# Designing a minibinder against PqqD

The target is coenzyme PQQ synthesis protein D (PqqD) from Actinomycetes.

Target sequence: MERVEAELLTDGGNNAVVRLPGRRFFGLLIQGDSLSILRSDFAEVVEAFDQGDAAGARETAGLLLADLDALLMRYSTALDAHDIPRPY

Starting binder sequence: SPFVDMLLVPGLTPAQRSGRIDRLLRRIGRRIAELQRNLGDQNRAQTRASTDFYIRLLQEIERRAGGYMSPEQREINRELLRAAQEVRRLLQ

The predicted pose of the binder on its target:
């Protein structure tokens, strides 16, 4: 196990905006359990297609996209608060 | 709620509607379980707001889509509601 210091732009809660040593860009922290949930949400888009519900799949994908947009907003808001330009 | 609106779209086959209900309930379940695992997090206000959202969503599903749900789906909805309410109580 290695211990390092990192730059934190937010509190240390879920989805913290952080930069690890030696990295150029800040990242968004996603805990392993949250990552598994994101994967499962996306798997249900595939399930809806497999069940012949393309419209339902599209709507589910739209909700997932909205979740990602919210994460990007958290990320960009944190950068803006520190006068850091977005890397994208 | 657009989540519940998707359950009520005219022209869905019974199988399509049941599938949408199942996926929505599983999605909610994953989110409540995440909230339970993170009760010790520093961001209690955000956790409370998320929990309140799922309580209201589960109540809306019962109210608006309950007639389309199997007894098994209704029981899952009630169990999820109880779980979300317990999380809310622990957040004070």

Every verdict on binding is a prediction drawn from a modelled interface, with structures and outcomes alike computed rather than measured.

## The arginines of binder helix 2

Would swapping the starting design for the R20->L mutant improve our hit against the target?

Prediction: No, a large setback. Binder R20, on helix 2, forms a salt bridge with D53 in a target loop. Leucine has no charge to offer that carboxylate, and the mutant cannot be placed reliably on the target, suggesting that the bridge is an anchor. The starting design remains the running best.

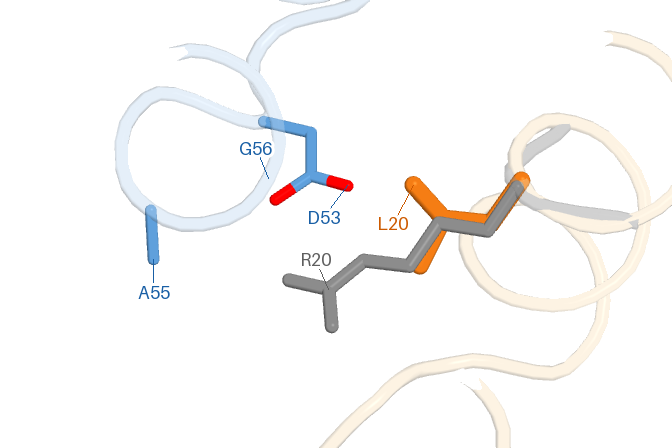
R20->L laid onto the earlier pose near target D53, A55 and G56, with the old side chain gray, the new one orange and target residues blue. Dashes in these pictures mark polar contacts in a single prediction; some don't hold up in repeat predictions, and the text doesn't count them.

Does R20->A/R26->K confer improved recognition of the target?

Prediction: No, recognition worsens sharply. Alanine removes the charge facing target D53, while lysine shortens the side chain that bridges target E44 and E47. No dependable binding arrangement emerges. Losing binder R20 could be enough to explain this, so the lysine cannot be judged separately.

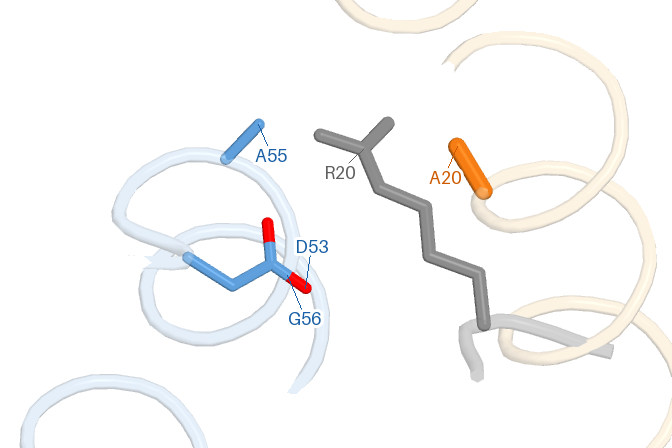
R20->A with target D53, A55 and G56.

Is the R23->I mutant worse at binding than the running best?

Prediction: Yes, worse. Binder R23 lies against target E44, E47 and A48, forms salt bridges with E47 and D53, and hydrogen-bonds to Q51. Isoleucine keeps only the packing against E44 and A48, and binder Q16 loses its hydrogen bond to the target's G52 backbone. A hydrocarbon side chain apparently does only part of this arginine's job.

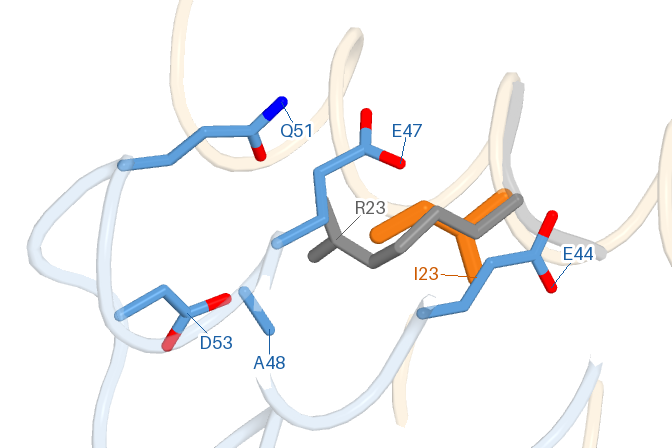
R23->I with target E44, E47, A48, Q51 and D53.

Does R27->H reduce how well the binder holds onto the target?

Prediction: Yes, the hold is reduced. Binder R27 bridges target D41 and D67. Histidine, shorter and mostly neutral, instead hydrogen-bonds to D41 and rests against target L63. Binder R23 also loses target E47, and binder Q16 loses target G52, so the cost may extend along the helix.

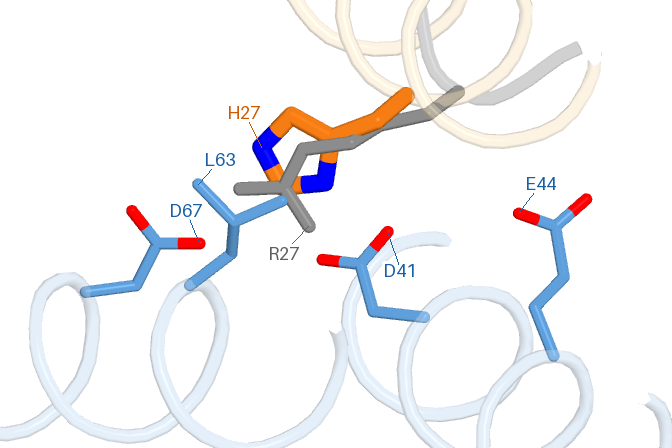
R27->H with target D41, E44, L63 and D67.

Would replacing the running best with the R30->Q mutant improve our hit?

Prediction: No, a major setback. Binder R30 lies across target I37 and S40 and pairs its charge with D41 and E44. With glutamine, the model finds no convincing way to dock the binder. A shorter, neutral side chain seems a poor substitute between these acids.

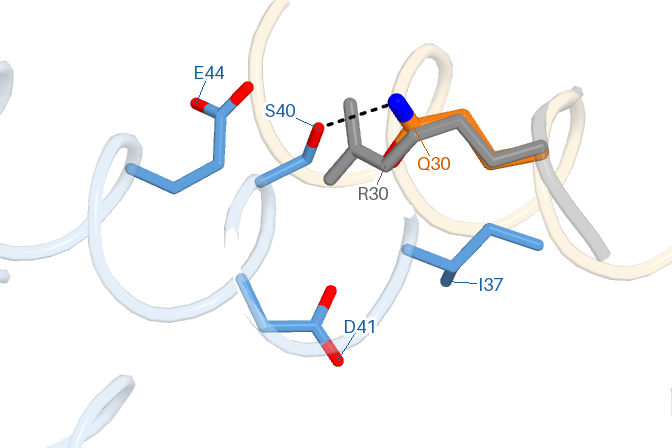
R30->Q with target I37, S40, D41 and E44.

## Binder helix 1 and the edges of the interface

Does M6->K/R31->K improve recognition of the target?

Prediction: No, recognition worsens. On binder helix 1, K6 keeps methionine's packing against target E59 and adds a salt bridge to it. On helix 2, K31 retains arginine's bridges to target D41 and D67. The contacts do not explain the decline, and neither substitution can be blamed alone.

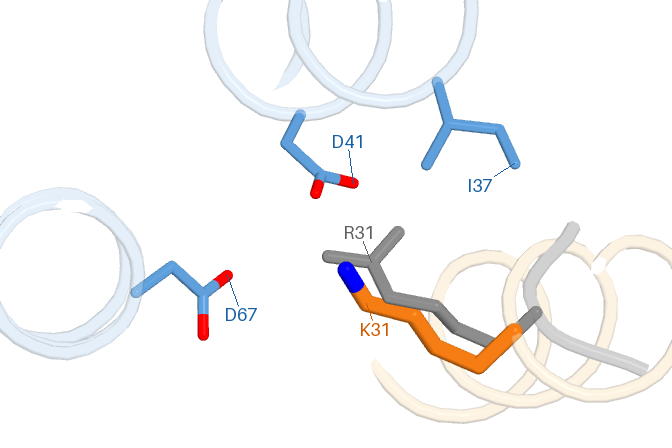
R31->K with target I37, D41 and D67.

Is the E34->R mutant worse at binding than the running best?

Prediction: No, it's better. Binder E34, on helix 2, touches target I37 and hydrogen-bonds to S34, but puts a negative charge beside target D33. Arginine keeps the I37 contact, though not the hydrogen bond in this model, and binder N38 gains a hydrogen bond to D33. Relief of charge repulsion is the likely benefit. E34->R is carried forward.

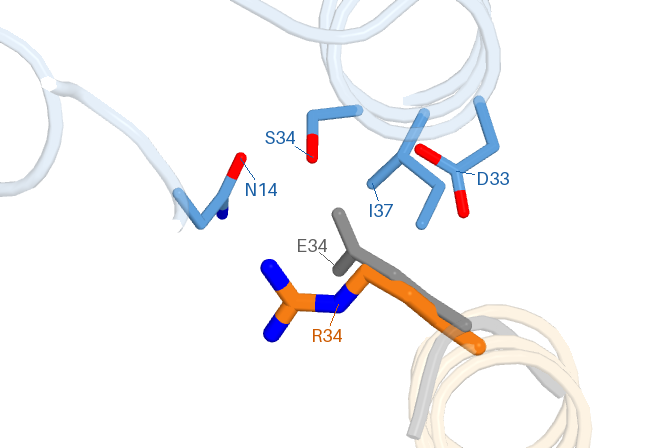
E34->R with target N14, D33, S34 and I37.

Does P2->K/M6->Q loosen the binder's hold on the target?

Prediction: No, the hold becomes firmer. On helix 1, binder P2 has no steady target contact, whereas K2 just grazes target L63. Binder Q6 rests against target E59, as methionine does. These contacts explain little, although extra positive charge near an acidic surface may help. Both substitutions join the running best, with their separate contributions unknown.

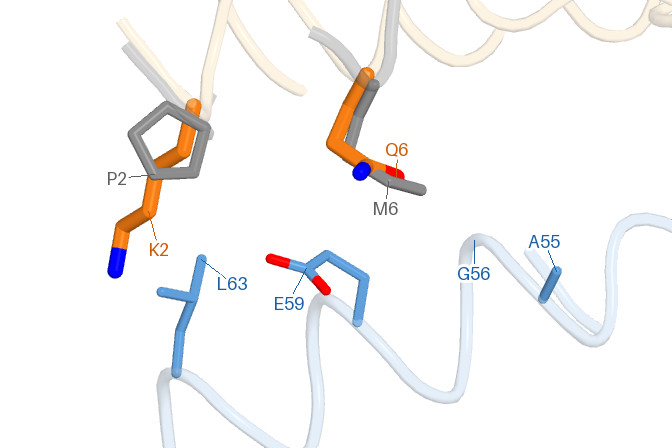
P2->K/M6->Q with target A55, G56, E59 and L63.

Would swapping the running best for the Q16->E/S50->E mutant improve our hit?

Prediction: No, a setback. Binder Q16, on helix 2, hydrogen-bonds to the backbone of target G52. Glutamate loses that bond and brings a negative charge close to target D53. Binder position 50, on helix 3, has no steady target contact either way. Repulsion at position 16 is a plausible cause, though the pair does not isolate it.

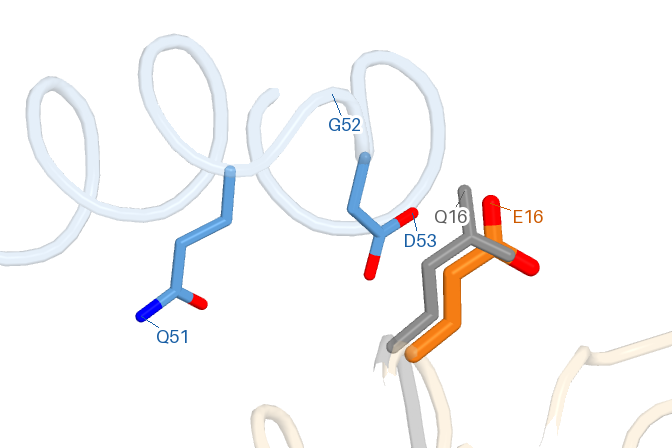
Q16->E with target Q51, G52 and D53.

Does R34->Q confer improved recognition of the target?

Prediction: No; recognition is about the same. In the current model of the running best, binder R34 bridges target D33, hydrogen-bonds to S34 and touches I37. Glutamine keeps the last two contacts. The bridge thus looks dispensable, supporting the idea that the earlier gain comes from removing glutamate's charge. R34 stays.

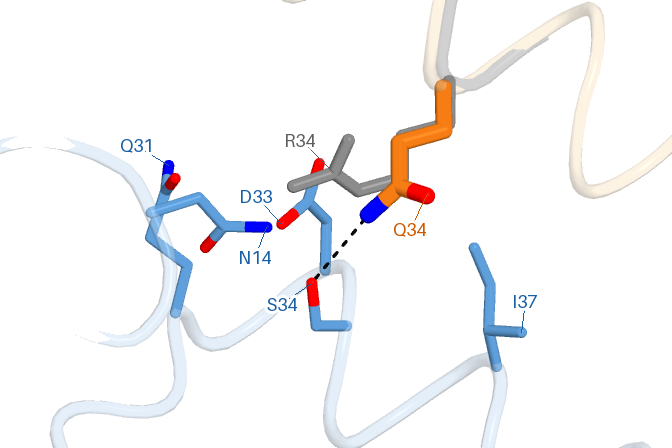
R34->Q with target N14, Q31, D33, S34 and I37.

Is the N38->G mutant worse at binding than the running best?

Prediction: No, they're comparable. Glycine removes the hydrogen bond from binder N38, on helix 2, to target D33, while binder R27 regains a bridge to target D67 that is missing from the running best's model. The hydrogen bond may be worth little, or its loss may be offset. N38 is kept.

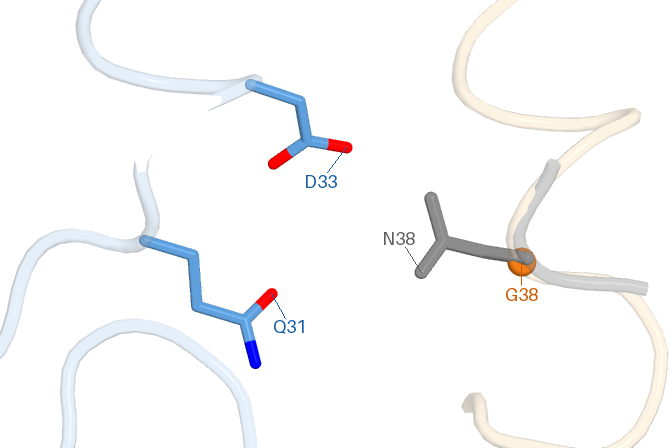
N38->G with target Q31 and D33.

Does Q6->R/Q16->E reduce how well the binder holds on?

Prediction: Yes, the hold is greatly reduced. Binder R6 adds a salt bridge to the existing packing against target E59. Binder E16, however, gives up the bond to target G52 and presses against the like-charged D53. Both mutants containing E16 fare badly, which casts suspicion on that charge, but R6 may share the blame despite its new bridge.

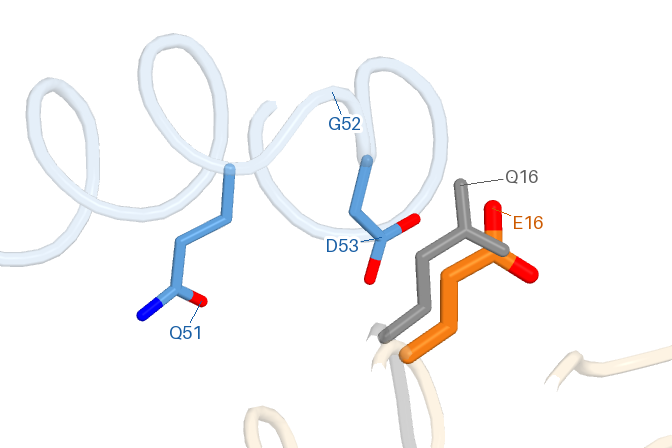
Q16->E with target Q51, G52 and D53.

## Along the target's helices

Would trading the running best for the L35->A mutant improve our hit?

Prediction: Yes, an improvement. Neither leucine nor alanine at this helix 2 position makes steady contact with the target. Binder R27 regains its bridge to target D67, but that also happens in mutants that do not improve, so the contacts leave the gain unexplained. A small, helix-friendly residue might let the binder settle differently. L35->A is carried forward.

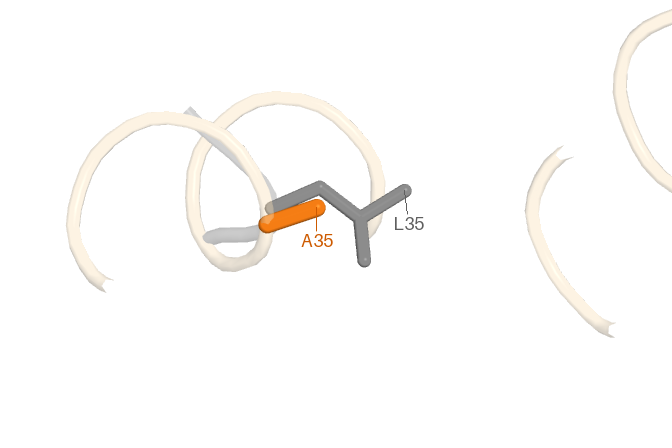
L35->A, with no target residue close enough to be drawn.

Does R30->Q/R37->L improve recognition of the target?

Prediction: No, recognition becomes far worse. Binder R30 bridges target D41 and E44, while binder R37, farther along helix 2, only brushes target D33. With both replaced, the binder's placement becomes uncertain. R30->Q alone has the same effect on the starting design, so it probably suffices here, and little can be concluded about the leucine.

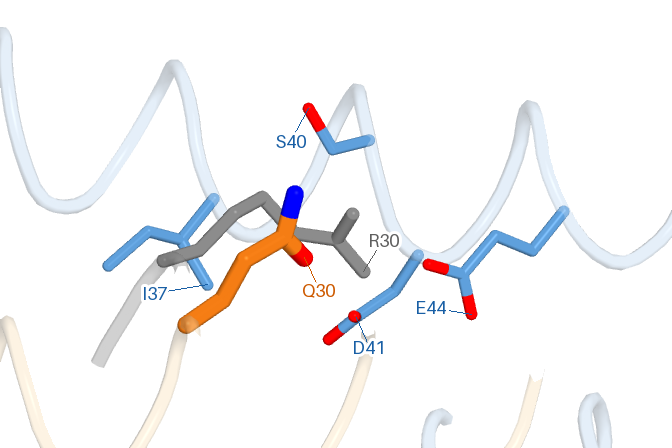
R30->Q with target I37, S40, D41 and E44.

Is the R34->N mutant worse at binding than the running best?

Prediction: Yes, worse. Binder R34 now lies against target D33 and I37 and hydrogen-bonds to S34. Asparagine keeps the I37 contact but bonds to D33 instead of S34. Since glutamine is also neutral and is tolerated in an earlier design, asparagine's shorter reach is a likelier problem than its lack of charge.

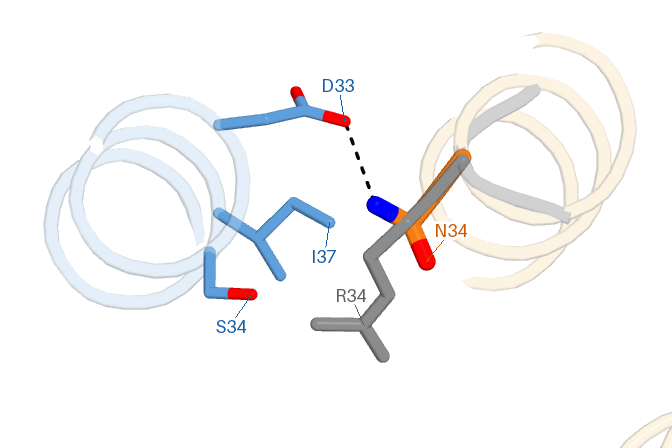
R34->N with target D33, S34 and I37.

Does R23->Y weaken the binder's hold on the target?

Prediction: Yes, the hold is much reduced. Tyrosine cannot reproduce the salt bridges from binder R23 to target E47 and D53, and the mutant yields no trustworthy complex. Isoleucine also lacks the charge yet costs less, so the bulky, rigid ring may additionally fit poorly against the target helix.

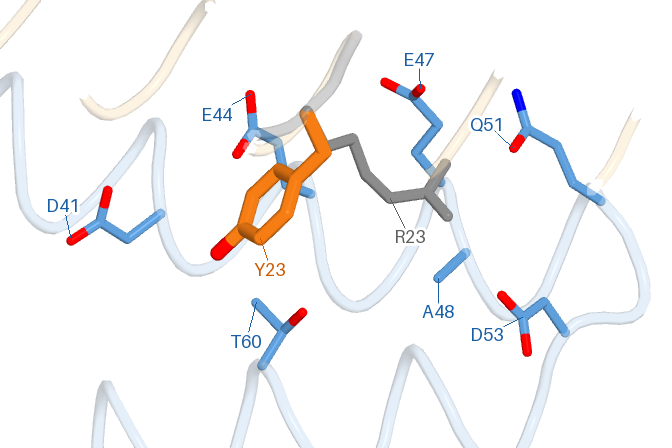
R23->Y laid onto the earlier pose, with target D41, E44, E47, A48, Q51, D53 and T60.

Would swapping the running best for the R31->H mutant improve our hit?

Prediction: No, a large setback. Binder R31 bridges target D41 and D67, whereas histidine loses both and merely skims target I37. As at binder position 27, this pair of aspartates appears to call for a long, positively charged partner.

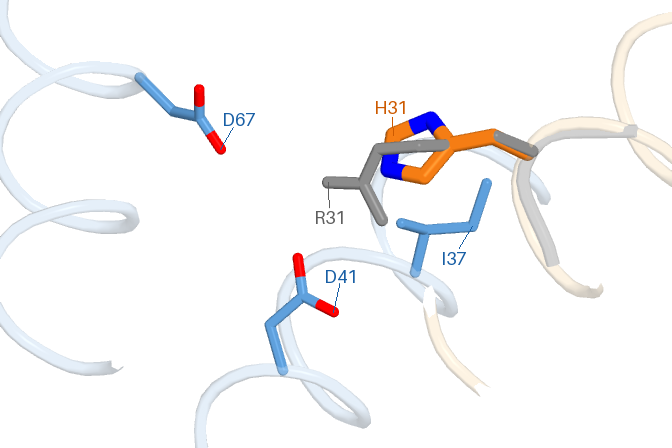
R31->H with target I37, D41 and D67.

Does K2->R confer improved recognition of the target?

Prediction: No; recognition is essentially unaffected. Binder K2 makes only glancing contact with target L63, while arginine settles against it and forms a salt bridge with target E59. An exposed bridge may gain little over the contacts both partners already make with water. K2 stays.

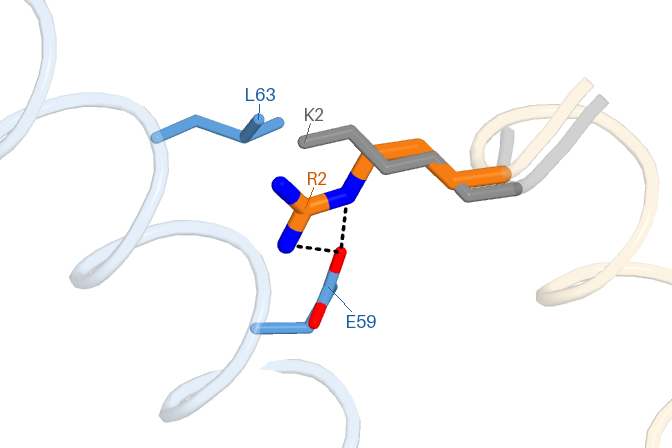
K2->R with target E59 and L63.

## The whole interface

The best design overall carries P2->K/M6->Q/E34->R/L35->A. It is predicted to bind far better than the starting design, and its interface is modelled with confidence.

Final binder sequence: SKFVDQLLVPGLTPAQRSGRIDRLLRRIGRRIARAQRNLGDQNRAQTRASTDFYIRLLQEIERRAGGYMSPEQREINRELLRAAQEVRRLLQ

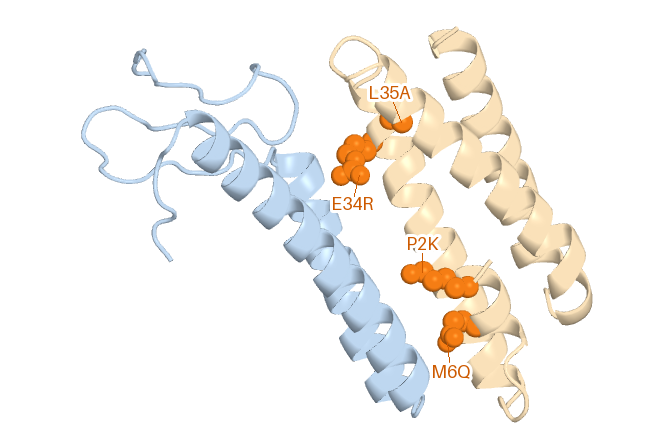
The whole final complex, with the target pale blue, the binder pale orange and the side chains that differ from the start as orange spheres.

The predictions favor a row of arginines on binder helix 2 facing the target's acidic surface. Binder R20 and R23 meet target D53, binder R23 and R26 cover target E44 and E47, binder R30 spans target D41 and E44, and binder R27 and R31 share target D41 and D67. Every mutant that alters one of these arginines is predicted to bind less well. That includes lysine at positions 26 and 31, although each is tested only alongside another substitution.

At the edges, the predictions favor keeping negative charge away from target D33 and D53. Binder position 34 suits a long polar side chain, either arginine or glutamine, over glutamate or the shorter asparagine. At position 16, they favor keeping glutamine, which can bond to the target's G52 backbone. They also favor binder K2 and Q6 as a pair, and alanine over leucine at position 35, for reasons the contacts leave open.

Added salt bridges to target E59 accompany no predicted gain, so a new contact is not enough reason to keep a substitution. Above all, the predictions favor preserving both the reach and the charge of the central arginines, and avoiding hydrophobic, aromatic or shorter neutral replacements for them.